# Fitting a helical minibinder to an SRPBCC family protein

A helix-borne tryptophan, flanked by aliphatic side chains and arginines, is the landmark of this site on the target, an SRPBCC family protein from an Acidobacteriota bacterium.

Target sequence: MNDDLVIRRSRTIAAPVAEVWALMAAPANLERAHPFCRRNVVQVWPGAEARDSIEYYNGLVLNRRFRSWLDGVGYDLEIGRGSGKDAEVRWRVEPAATGALLAIEIRPDLARIRPRWPAWLRRLVLRRIIASQLGKYLDAVLQGFDHCITTGQPVRRNQFGPHPLFSPA

Starting binder: HSESDEESYARLKAELRKFFFAQLDEFYEANGPDDDEALLRALEKVAAFAEELAKKYGSEPVDEVGEFVVDEVDEELDRRR

Co-folded model of the target and the binder:
Amino acid sequence: MNDDLVIRRSRTIAAPVAEVWALMAAPANLERAHPFCRRNVVQVWPGAEARDSIEYYNGLVLNRRFRSWLDGVGYDLEIGRGSGKDAEVRWRVEPAATGALLAIEIRPDLARIRPRWPAWLRRLVLRRIIASQLGKYLDAVLQGFDHCITTGQPVRRNQFGPHPLFSPA
Amino acid sequence: HSESDEESYARLKAELRKFFFAQLDEFYEANGPDDDEALLRALEKVAAFAEELAKKYGSEPVDEVGEFVVDEVDEELDRRR
């Protein structure tokens, strides 16, 4: 039984790759660009040993631990509660015909999050709930980065709608 | 082996199916079909019940029955969308 699921969303932003990367590489960028982020606290930044935390508006705190950092291209990280790994996340930016394509992938590890659940139930939840919810999450984050980059204005709480798992109304 | 094994499997399947569909019915009676948070809470109850059934029948029988029952649930979720 395969519990692996990849949720990927992308958005073309009307700005050069260098501008998208500049935001991605800025310390505490989630406080300006992430619609569900209440606080983004940096411990180590930037680079392949970067670490920070995101506190969501519902009080959930996840820690990010970077594992690769490719200047101008993207980075890979692990995210989870405390020292745990609840998901792997990949950010990539590349040139597009009308600007830059920003893409984010999440690989949730529901087996680690819900180890006592039967595999048949974890697969149902992944397909029916988690994929949809994380897709909506990523779309809102991408809209936030687009807004921040193209207008220069920080993103407000739930600017693109609330999220029941991170920032309810 | 004996008919009691088939009877045990049938009883386990009936217990899981009944509980699972009761949680779905309760979910749909109280919530909109797109309320994924409420659906997750309903499925967490199913996980807890499956754990209790595993104490009674063993994990392997529950996994076998669960694979069958979850396919029925998957079809029902599509039907109700």
């Amino acid at each position: 039984m395969n519990d692996d699921l990849v949720i990927r969303r992308s958005r073309t932003i009307a700005a050069p790759v260098a501008e998208v990367w500049a935001l991605m590489a800025a310390p505490a960028n989630l406080e300006r660009a992430h619609p569900f982020c209440r606080r983004n606290v940096v411990q180590v930044w930037p680079g392949a040993e970067a670490r920070d935390s995101i506190e969501y508006y519902n009080g959930l705190v996840l820690n990010r631990r970077f594992r690769s950092w490719l200047d101008g291209v993207g980075y890979d990280l692990e995210i989870g509660r405390g020292s745990g790994k609840d998901a792997e996340v990949r950010w990539r930016v590349e040139p597009a015909a009308t600007g830059a394509l920003l893409a984010i992938e999440i690989r949730p590890d529901l087996a680690r999050i819900r180890p006592r659940w039967p595999a048949w139930l974890r697969r149902l939840v992944l397909r029916r709930i988690i994929a949809s919810q994380l897709g909506k999450y990523l779309d809102a984050v991408l809209q936030g980065f687009d807004h921040c980059i193209t207008t220069g204005q920080p993103v407000r709480r739930n600017q693109f709608g609330p999220h029941p798992l991170f920032s309810p109304a | 082996h004996s008919e009691s094994d088939e009877e045990s499997y049938a009883r386990l399947k009936a217990e899981l199916r009944k509980f699972f569909f009761a949680q779905l019915d309760e979910f749909y009676e109280a919530n909109g079909p797109d309320d994924d948070e409420a659906l997750l809470r309903a499925l967490e109850k199913v996980a807890a019940f499956a754990e209790e059934l595993a104490k009674k029948y063993g994990s392997e029988p529950v996994d076998e029955v669960g694979e069958f029952v979850v396919d029925e649930v998957d079809e029902e979720l599509d039907r109700r969308r």

All structures and outcomes here are computed, not measured, with each effect judged by comparing predicted interfaces. The tryptophan is W120. Mutations are always in the 81-residue binder, and residues numbered above 100 belong to the target.

## Around I129 and R128

What does D36V+D74S do to the starting design?

Prediction: The pair is expected to strengthen binding and is carried forward. In binder helix 2, D36 touches target I129 and hydrogen-bonds to Q133; valine instead rests against Q133, P164 and L165, a largely nonpolar corner that may suit it better. In helix 3, S74 gives up the aspartate's L124 contact and salt bridges to R127 and R128, but keeps a backbone hydrogen bond with R128. Elsewhere, binder E44 and D63 gain hydrogen bonds to W117 and W120, respectively. Neither mutation can be credited alone.

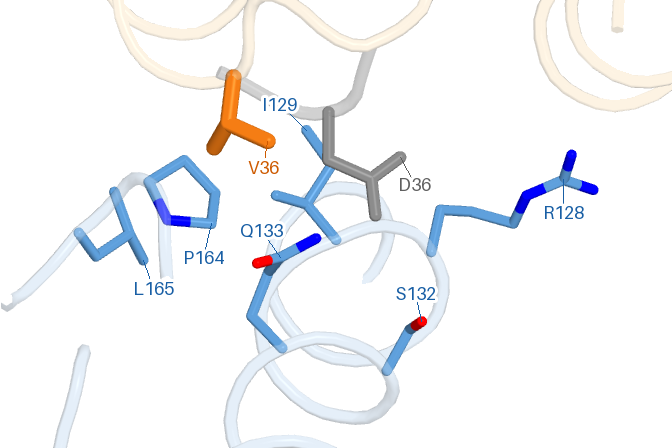
D36V near target I129, Q133, P164 and L165, with the old side chain gray, the new one orange and target residues blue. Here and below, any dashes link polar atoms that lie close in one sampled model; the discussion ignores those that don't recur across predictions.

How does A50M+L77H fare?

Prediction: The calculation strongly disfavors it. In the best design so far, A50 in helix 2 lies against W120, and L77 in helix 3 against R128. The mutant cannot be placed reliably, so crowding of the tryptophan by methionine is only a guess.

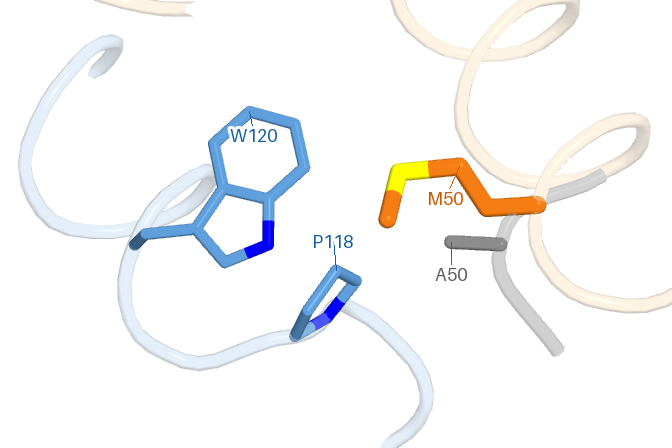
A50M beside target P118 and W120.

## Helix 2 beside W117

What follows from E37G+E44L?

Prediction: Binding is predicted to weaken. L44 still touches W117 but cannot make the glutamate's hydrogen bond to it or the salt bridge to R114. G37 loses a faint contact with P164, and glycine may also loosen the helix. Either change could be responsible.

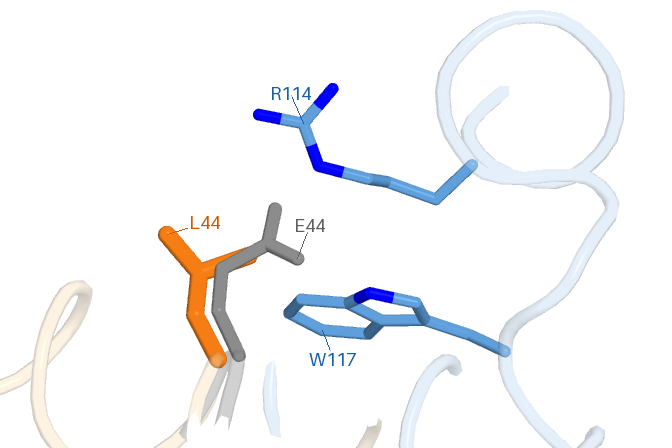
E44L beside target R114 and W117.

What about L43F+F68V?

Prediction: This design is favored and becomes the best so far. L43 only grazes W117, L121, V125 and I129, whereas phenylalanine settles against all of them and L124. Position 68, in helix 3, has no lasting target contact either way. Better filling of the hydrophobic patch is the likely reason, though F68V may contribute indirectly.

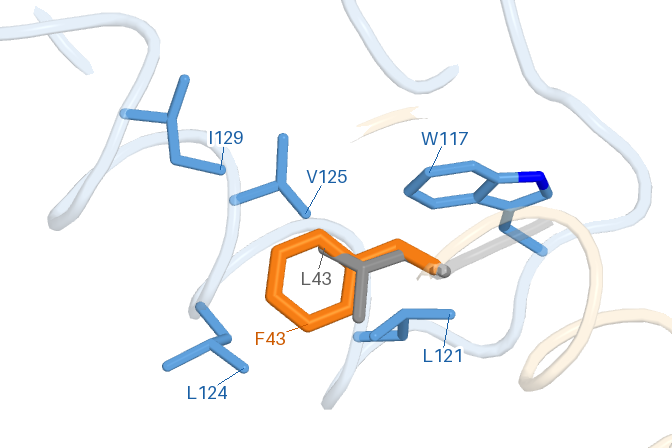
L43F among target W117, L121, L124, V125 and I129.

## Helices 1 and 3 around W120

Does L16F+D78E change anything?

Prediction: Computed binding stays about the same, and the pair is not kept. Position 16 in helix 1 contacts W120 with either side chain, and E78 in helix 3 preserves the salt bridge to R128. Both swaps conserve the chemistry, although binder F20 loses contact with L121.

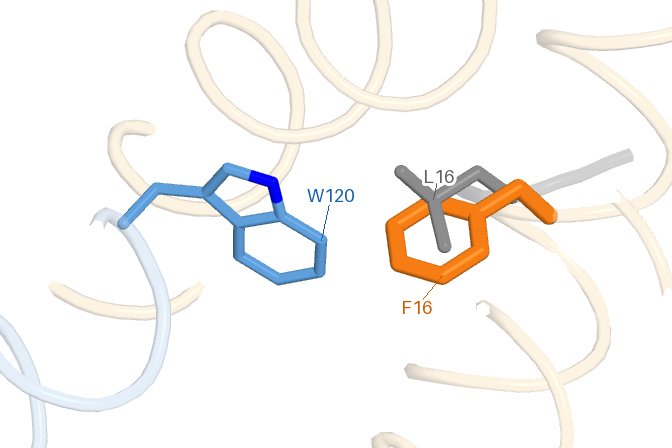
L16F beside target W120.

What happens with G66P+E67F?

Prediction: Modelled binding weakens greatly. G66 sits at the edge of W120, while E67 leans on that ring and pairs with R123. Neither replacement holds a target contact, and binder D63 also lets go of W120. Proline probably distorts helix 3, and phenylalanine cannot form the salt bridge.

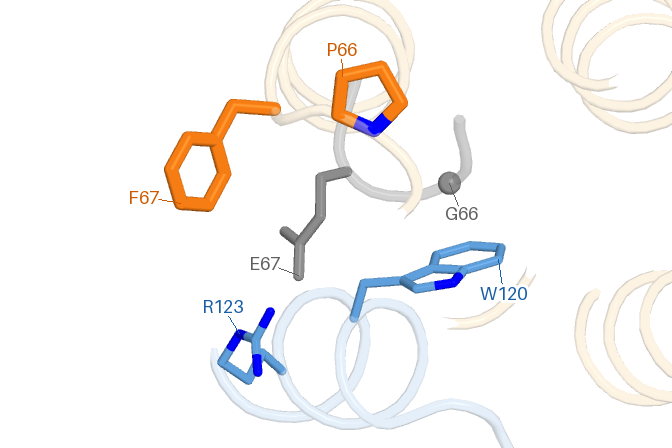
G66P+E67F near target W120 and R123.

How does F43M+G66W compare?

Prediction: It is heavily disfavored. No dependable bound arrangement emerges, leaving the new contacts unknown. Methionine removes the ring that spans the hydrophobic patch, and tryptophan may not fit where G66 approaches W120.

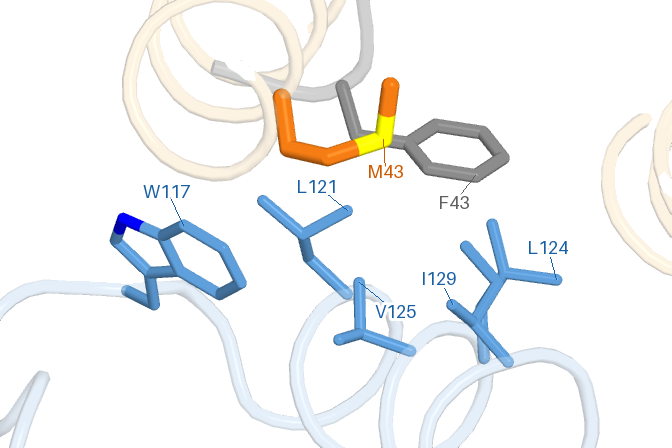
F43M with target W117, L121, L124, V125 and I129.

## Helix 2 from I129 to R116

What is the effect of L39I+E51D?

Prediction: The calculation shows no clear preference, so the best design so far stands. I39 only brushes I129, and the shorter D51 trades the salt bridge with R116 for a marginal contact. Binder L40 and F43 also slip off I129. The contacts do not explain why these losses cost so little.

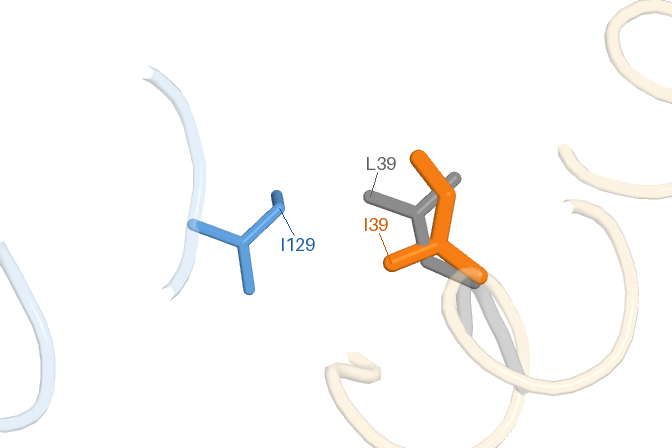
L39I beside target I129.

Where does L40F+A50Q lead?

Prediction: The pair is expected to weaken binding. F40 adds W117 and V125 to the leucine's I129 contact, and Q50 reaches P118 as well as W120, while binder D63 no longer rests on W120. The extra bulk may disturb the fit nearby; touching more of the target is not necessarily an advantage.

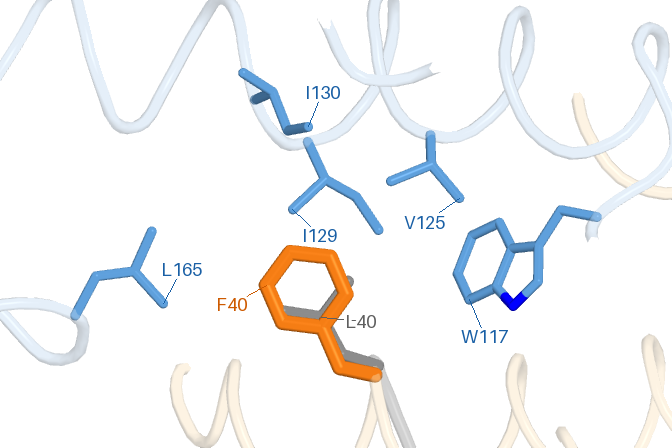
L40F near target W117, V125 and I129.

## The tryptophans and neighboring leucines

What comes of F20Y+E44R?

Prediction: Much weaker binding is predicted. F20 in helix 1 nestles against W120 and L121, which tyrosine merely skims. R44 still touches W117 but loses the hydrogen bond and the R114 salt bridge, and binder E51 parts from R116. A positive charge is plausibly repelled by this arginine-bearing loop.

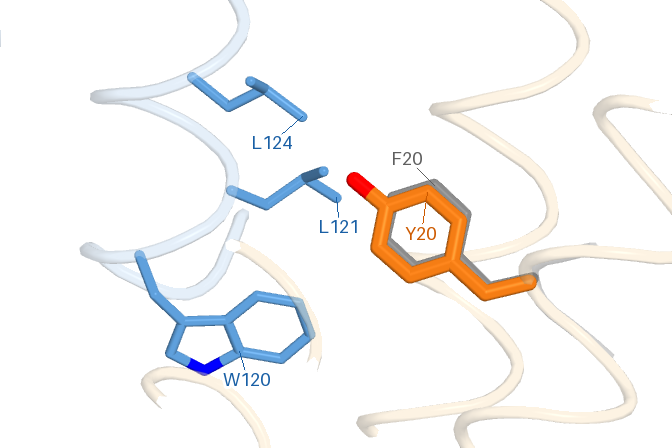
F20Y near target W120, L121 and L124.

And L16K+F43R?

Prediction: The calculation strongly disfavors this design. It yields no trustworthy complex. L16 and F43 both cover hydrophobic target surface, where burying a charge would probably be costly, especially a positive one near the target's arginines.

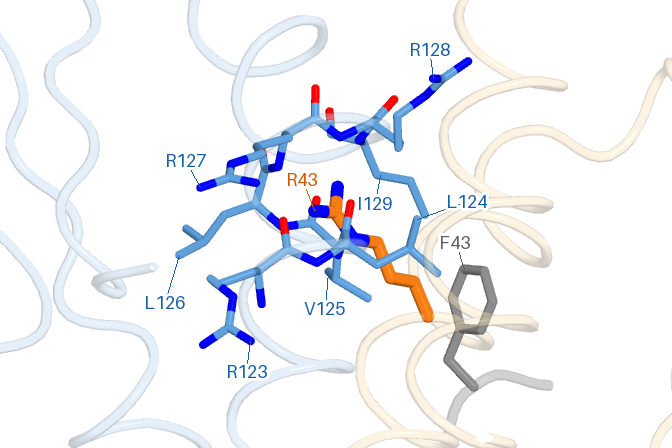
F43R, laid onto the earlier design's pose, beside target residues R123 through I129.

What does L16Y+E51D do?

Prediction: Computed binding weakens. Y16 keeps the W120 contact, while D51 again falls short of a salt bridge with R116. Binder F20 loses L121, A50 loses W120, and the hydrogen bond from D63 to W120 disappears. Since designs containing L16F or E51D change little, the tyrosine hydroxyl is a suspect, though it is not tested alone.

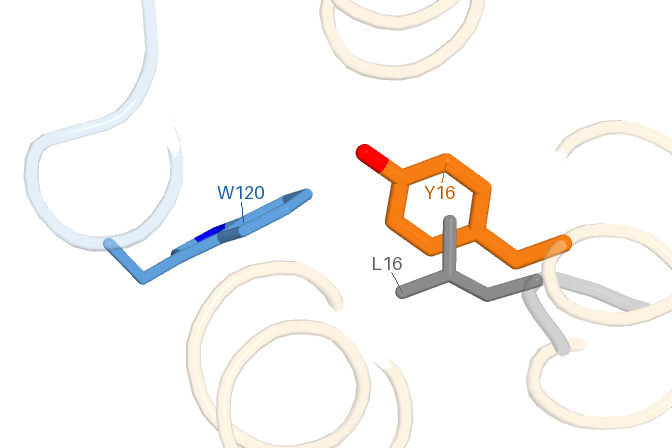
L16Y beside target W120.

## Helix 3 facing W120 and R123

How does V62L+G66F turn out?

Prediction: It is disfavored by a wide margin. V62 and G66 both lie just within reach of W120, and enlarging them leaves the binder without a reliable placement. Together with the other G66 designs, this suggests little spare room there.

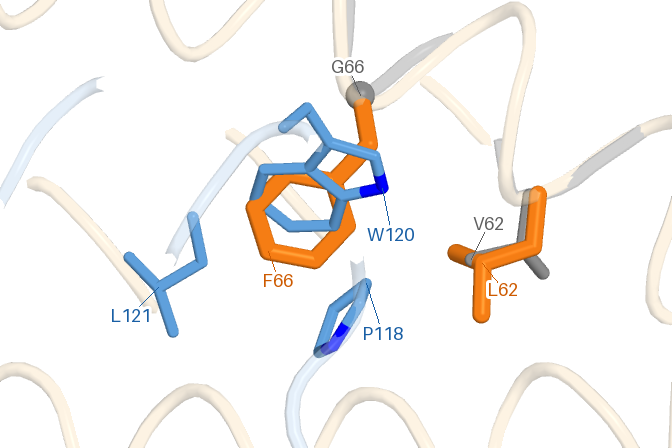
V62L+G66F, laid onto the earlier design's pose, near target P118, W120 and L121.

Does E67D+L77A make a difference?

Prediction: Modelled binding is essentially unchanged, and the pair is set aside. D67 keeps the R123 salt bridge but withdraws from W120, as does binder D63, while binder V46 gains contact with that ring. A77 no longer reaches R128. Gains and losses may cancel.

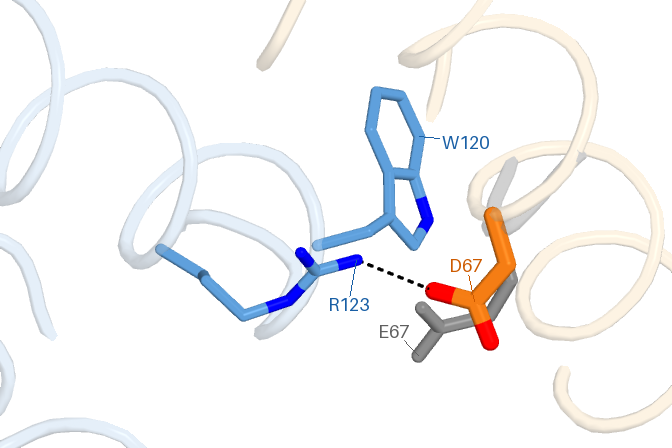
E67D, from E67D+L77A, beside target W120 and R123.

What results from E37L+E67D?

Prediction: The pair is predicted to strengthen binding and is kept. D67 again pairs with R123 and leaves W120 as V46 meets it. In helix 2, L37 only grazes P164 and L165, like the glutamate before it. Meanwhile F20 loses L121, V36 loses L165 and F43 loses W117, so the contacts do not explain the gain. A nonpolar residue at 37, or retaining L77, may account for the difference from the previous design.

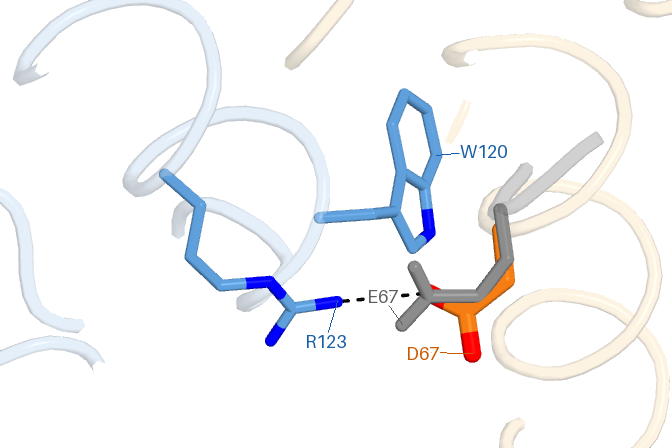
E67D, from E37L+E67D, beside target W120 and R123.

## The whole interface

The best design overall combines D36V+E37L+L43F+E67D+F68V+D74S. Its interface is modelled with confidence, and the calculation strongly favors it over the start.

Final binder: HSESDEESYARLKAELRKFFFAQLDEFYEANGPDDVLALLRAFEKVAAFAEELAKKYGSEPVDEVGDVVVDEVSEELDRRR

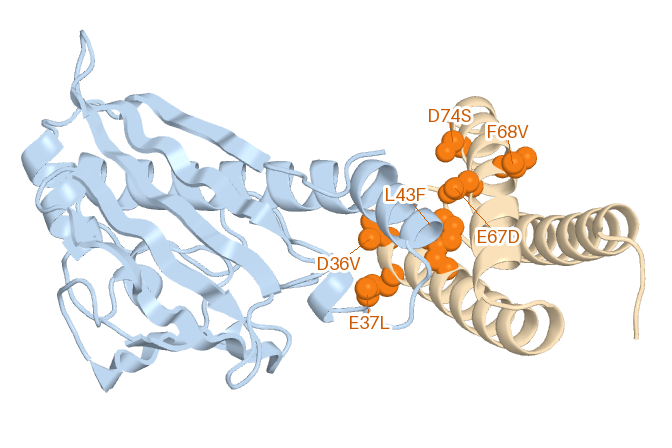
The final complex, with the target pale blue, the binder pale orange and side chains that differ from the start as orange spheres.

What does this target want from a binder?

The predictions favor a hydrophobic center with an acidic rim. Binder L16, F20, V46, A50 and V70 surround W120, and A47 meets W117. An aromatic F43 covers L121, L124, V125 and I129, with L39 and L40 alongside, and nonpolar residues at 36 and 37 lie toward P164. At the rim, E44, E51, D67 and D78 pair with R114, R116, R123 and R128, respectively. Not every salt bridge appears necessary, since a favored design has serine at 74.

The calculation disfavors designs that put positive charge in the center, remove the acid at 44, replace G66 with proline or an aromatic, enlarge A50, or place tyrosine at 16 or 20. Each of these mutations comes with a partner, so their individual roles remain inferences.